# Side-chain swaps in an antibody Fv against a Lactobacillales heme-binding protein

The target was a heme-binding protein from Lactobacillales, possibly a single domain of it.

Target sequence: MAGRKESPWLERKERTVLESGHSSLYVYAQKDRDIQFAKWAQDEHYAVCGGGFPIIEDREVTGAICVSGLAHLEDHKVITEVLKQMI

The site took in the N-terminal segment, a stretch of β-sheet with its adjoining loop, and the neighboring helices. The binder was an antibody Fv, with its heavy chain (HC) and light chain (LC) each numbered sequentially, not by an antibody scheme.

Starting design: VH: EVQLVESGGGLVQPGRSLRLSCTASGFTSSDTFMSWVRQAPGKGLEWVAEIDNKFGSYHTEYAESVKGRFTISRDDSKSIVYLQMNSLRTEDTALYYCTRDIFISYSLIPLTLEFADVWGKGTTVTVSS VL: DIQMTQSPSSVSASVGDRVTITCRASQSISAAFNWYQQKPGKAPKLLIYLANILQSGVPSRFSGSGSGTDFTLTISSLQPEDFASYFCQQTYSYPLTFGGGTKVEME

All structures and outcomes here came from prediction, and none from an assay. Each trial was built on, and compared with, the best design up to that point, called the current lead.

## The two ends of CDR-H3

Trial 1, HC Arg100→Thr, came out behind the starting design in the prediction, so arginine stayed. Neither version could be placed reliably on the target, which left no contacts to explain the difference.

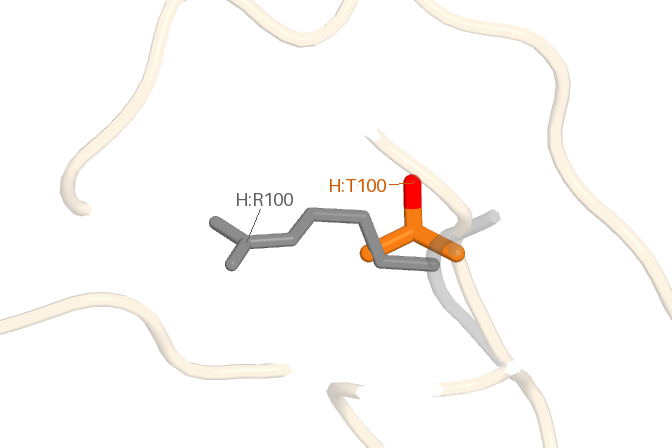
HC Arg100→Thr, with the old binder overlaid on the new pose, the old side chain gray and the new one orange; target residues, blue in other close-ups, were too distant to draw. The close-ups each come from a single predicted structure, whose polar contacts are dashed; the discussion ignores those that don't recur across predictions.

In trial 2, HC Glu114→Ser was predicted to bind far more tightly and became the current lead. The Fv now had a well-defined placement, with the serine hydrogen-bonded to target Arg4. Glutamate might seem the natural partner for arginine, but a small, neutral side chain probably fitted this end of the loop better.

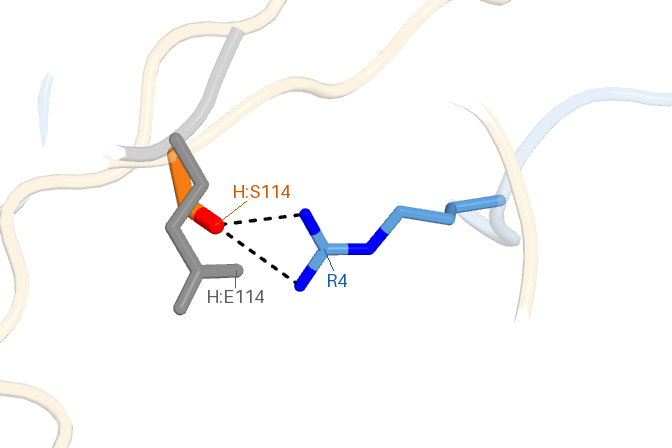
HC Glu114→Ser beside target Arg4.

## The target's N-terminal segment and strand edge

Trial 3 made the CDR-H2 swap HC Asp52→Lys, which was predicted to be damaging and was dropped. The aspartate had only grazed target Ser7 and Pro8, whereas lysine formed a salt bridge with target Glu6. Meanwhile HC Phe33 shifted from target Ser7 to Trp9, and packing was lost between HC Ser105 and target Glu6 and between LC Leu96 and target Arg4. The rearrangement may have cost more than the new ion pair returned.

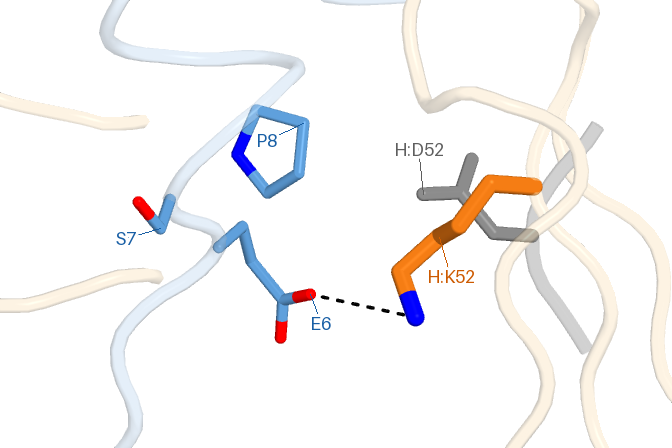
HC Asp52→Lys with target Glu6, Ser7 and Pro8.

Trial 4 combined HC Phe55→Leu/LC Tyr94→Ser, in CDR-H2 and CDR-L3, and fell far behind the current lead in the prediction. Leucine still lay against target Trp9, but serine hardly reached target Arg4, where the tyrosine had rested. HC Ser105 also lost its hold on target Glu6. An aromatic ring offers arginine a broad surface, so its removal was a plausible cause, though the swaps were not separated.

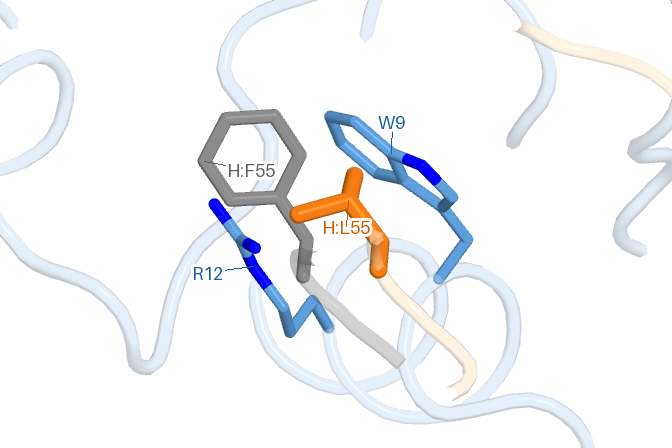
HC Phe55→Leu with target Trp9 and Arg12.

Trial 5 paired HC Phe103→Tyr/HC Tyr106→Ile in CDR-H3. Predicted binding was much tighter, and both swaps were carried forward. HC Tyr103 kept the backbone hydrogen bond to target Ser68 and the packing against target Arg4, while adding a hydrogen bond to that arginine and contact with target Leu10. HC Tyr106 had spanned target Ile55, Ile65 and Leu83; isoleucine engaged only Ile65. The added hydroxyl, an easier fit for the smaller hydrophobe, or both could have been responsible.

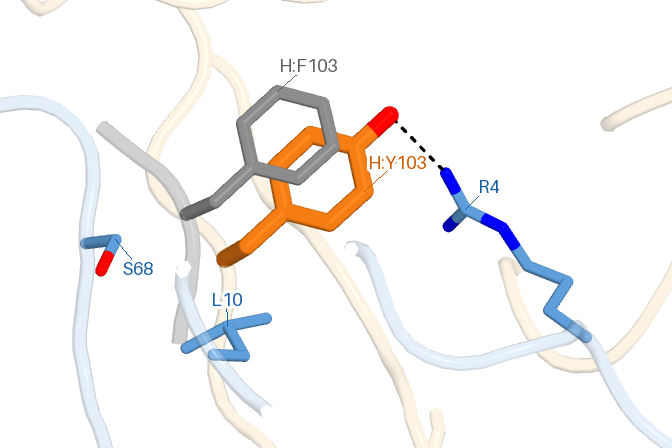
HC Phe103→Tyr with target Arg4, Leu10 and Ser68.

In trial 6, HC Asp31→Ser/HC Asn53→Met was predicted to bind far more weakly, and neither swap was kept. HC position 31, in CDR-H1, only skimmed target Gly69 and Leu70 in either form. In CDR-H2, methionine settled against target Trp9, which asparagine had scarcely reached, while HC Phe55 moved from that tryptophan to target Pro8. The methionine may have displaced its neighbor, although losing the aspartate could also have mattered.

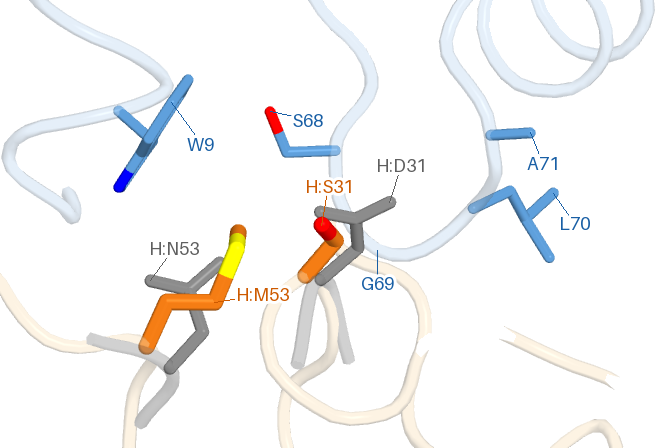
HC Asp31→Ser/HC Asn53→Met with target Trp9 and Ser68 through Ala71.

Trial 7 introduced HC Gly56→Asp in CDR-H2, which came out ahead in the prediction and became the current lead. Glycine had merely brushed target Pro8. Aspartate lay against target Ser7 and hydrogen-bonded to it and to the backbone of target Trp9. A carboxylate suits the exposed amides at the start of a helix, which may explain the gain. Nearby, HC Asp52 gained a salt bridge to target Lys5 and HC Asn53 a hydrogen bond to target Ser68, although HC Ser105 let go of target Glu6.

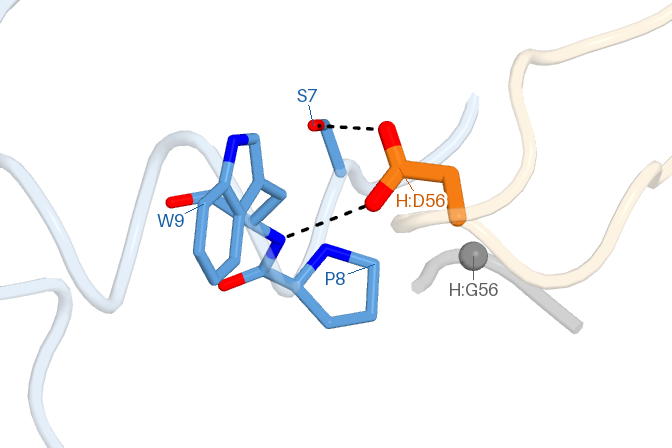
HC Gly56→Asp with target Ser7, Pro8 and Trp9.

## The C-terminal helix and the adjacent strand

Trial 8 joined a framework swap and a CDR-L2 swap, LC Tyr49→Ser/LC Leu50→Phe. The pair was predicted to bind more weakly and was set aside. Serine gave up the tyrosine's contact with target Val82, while phenylalanine pressed against that valine, which leucine had only grazed. A ring at the next position apparently did not replace the original one.

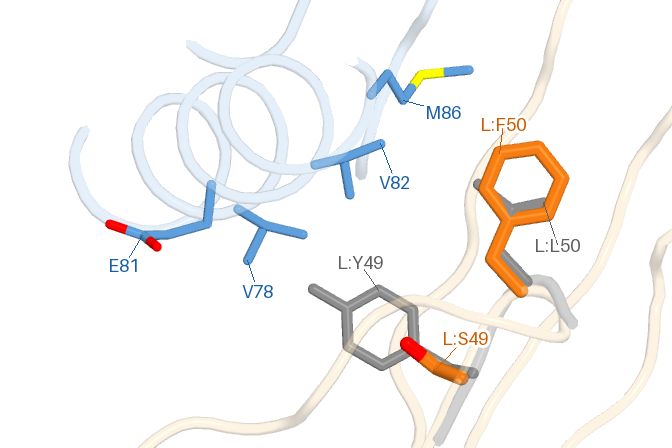
LC Tyr49→Ser/LC Leu50→Phe with target Val78, Glu81, Val82 and Met86.

Trial 9, HC Ile104→Leu in CDR-H3, was predicted to be tolerated without advantage, so isoleucine remained. Both isomers rested on target Ile65 and Val67, suggesting that this patch needed aliphatic bulk more than a particular branching pattern.

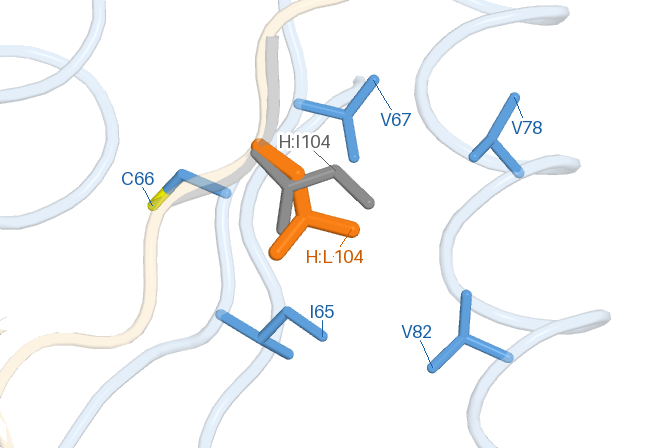
HC Ile104→Leu with target Ile65, Cys66, Val67, Val78 and Val82.

In trial 10, the CDR-H2 swap HC Asn53→Leu came out behind the current lead in the prediction. It traded the hydrogen bond to target Ser68 for packing against target Trp9, and the salt bridge from HC Asp52 to target Lys5 disappeared. Like methionine in trial 6, a hydrophobe here reached the tryptophan in a design that fared worse. A small polar residue seemed better suited to the loop's arrangement.

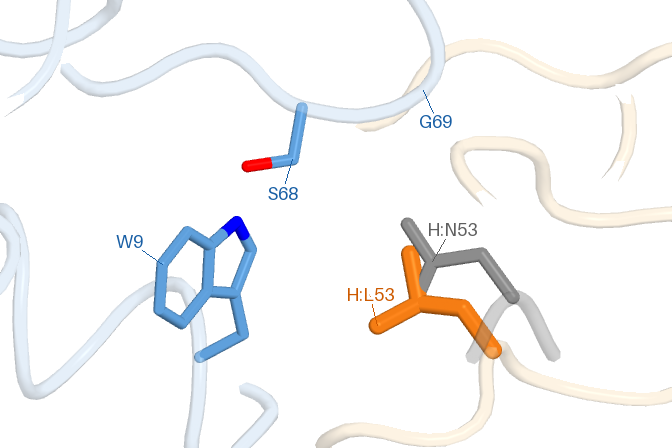
HC Asn53→Leu with target Trp9, Ser68 and Gly69.

Trial 11 made LC Ile53→Gly in CDR-L2, which left predicted binding about the same and was not adopted. Isoleucine had covered target Val82 and Gln85, and glycine kept only a faint touch on Gln85. A new hydrogen bond from LC Tyr49 to target Gln85, and contact between LC Tyr94 and target Gly3, may have compensated.

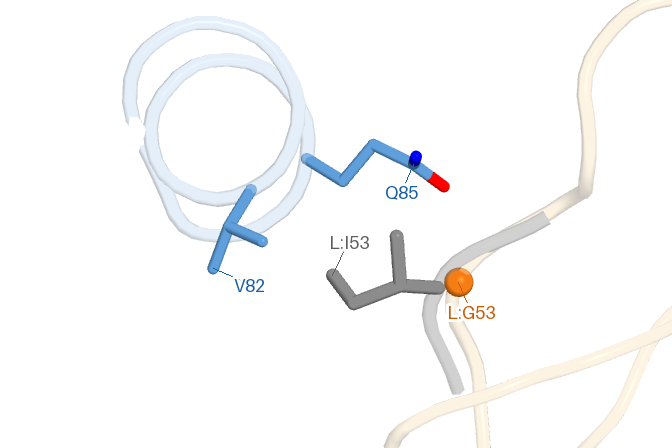
LC Ile53→Gly with target Val82 and Gln85.

Trial 12, LC Ile53→Leu, finished about level in the prediction, and the current lead stood. Leucine preserved the contacts with target Val82 and Gln85, though LC Tyr49 slipped off the valine. Together with the glycine result, this suggested a permissive position.

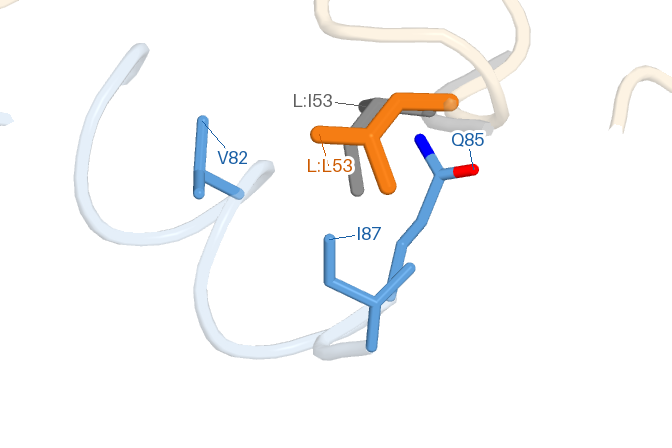
LC Ile53→Leu with target Val82, Gln85 and Ile87.

## Around target Lys5 and Trp9

Trial 13 combined HC Asp52→Ser/HC His59→Glu in CDR-H2. The pair was predicted to be neutral and was not carried forward. Serine lost the salt bridge to target Lys5, but glutamate lay against that lysine, where histidine had made no lasting contact. The lysine also gained a salt bridge with HC Glu61 and a hydrogen bond to the HC Thr60 backbone, so it appeared able to change acidic partners at little cost.

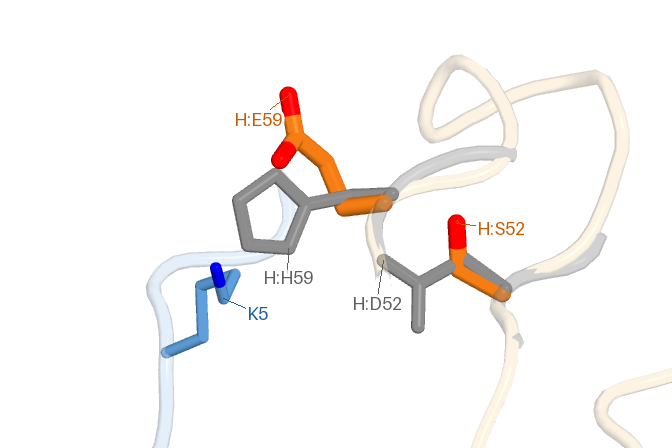
HC Asp52→Ser/HC His59→Glu with target Lys5.

In trial 14, HC Tyr103→Asp/LC Leu96→Gln, in CDR-H3 and CDR-L3, was predicted to be severely damaging and was discarded. Aspartate kept the backbone pairing with target Ser68 and added a salt bridge to target Lys5, but HC Asn53 lost its bond to target Ser68. Neither residue at LC position 96 held a steady target contact. The lost ring or disturbed packing within the Fv could have been the cause; the contacts did not settle it.

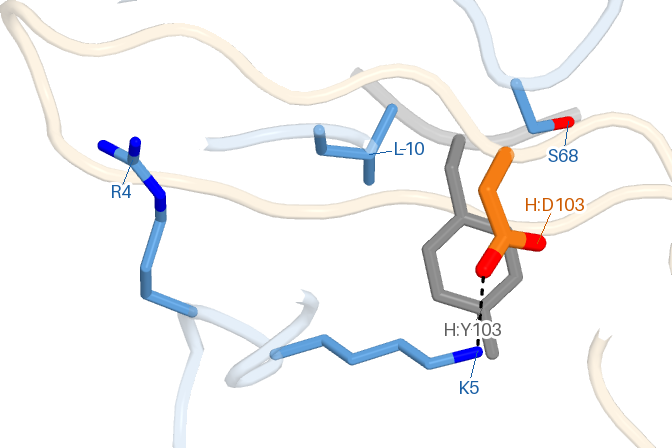
HC Tyr103→Asp with target Arg4, Lys5, Leu10 and Ser68.

Trial 15, HC Phe55→Val in CDR-H2, made little difference to predicted binding, and phenylalanine stayed. Valine still met target Trp9, though HC Ile104 lost contact with target Val67. A ring therefore seemed dispensable here, which pointed tentatively to LC Tyr94→Ser as the costlier swap in trial 4.

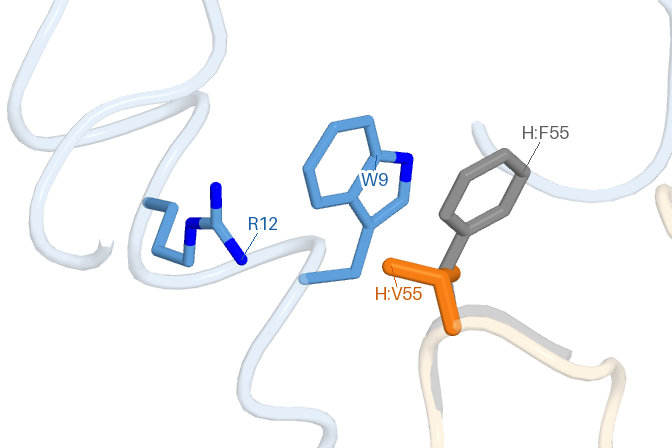
HC Phe55→Val with target Trp9 and Arg12.

## The interface as a whole

The best design in the series was that of trial 7, carrying HC Gly56→Asp/HC Phe103→Tyr/HC Tyr106→Ile/HC Glu114→Ser. It had a confidently modelled interface and was predicted to bind far more tightly than the start.

Final design: VH: EVQLVESGGGLVQPGRSLRLSCTASGFTSSDTFMSWVRQAPGKGLEWVAEIDNKFDSYHTEYAESVKGRFTISRDDSKSIVYLQMNSLRTEDTALYYCTRDIYISISLIPLTLSFADVWGKGTTVTVSS VL: DIQMTQSPSSVSASVGDRVTITCRASQSISAAFNWYQQKPGKAPKLLIYLANILQSGVPSRFSGSGSGTDFTLTISSLQPEDFASYFCQQTYSYPLTFGGGTKVEME

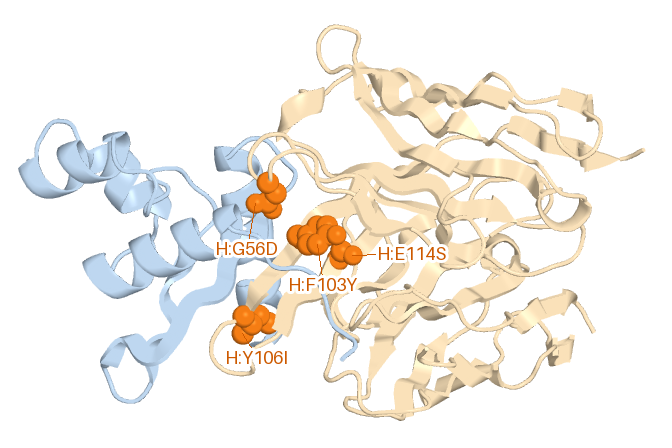
The whole final complex, with the target pale blue, the binder pale orange and side chains that differ from the start as orange spheres.

The predictions favored a CDR-H3 running along the target's strand, with HC Tyr103, Ser105 and Ser107 paired backbone to backbone with target Ser68, Cys66 and Ala64. Aliphatic side chains at HC 104, 106 and 108 covered the hydrophobic surface of target Ile55, Ile65 and Val67. The favored designs also had an aromatic at HC 103, a small neutral residue at HC 114 and arginine at HC 100, against target Leu70.

In CDR-H2, the predictions preferred aspartate at HC 56 for the start of the target helix and asparagine at HC 53 for target Ser68, alongside an acidic partner for target Lys5 and a hydrophobe at HC 55 for target Trp9. LC Tyr49 and Tyr94, against target Val82 and Arg4 respectively, looked worth keeping, although that evidence came from paired swaps. LC 53 accepted very different sizes.

The changes to avoid, by these predictions, were lysine at HC 52, large hydrophobes at HC 53 and combinations that replaced interface tyrosines with small polar residues. A new salt bridge alone did not ensure tighter predicted binding when neighboring contacts were lost along with it.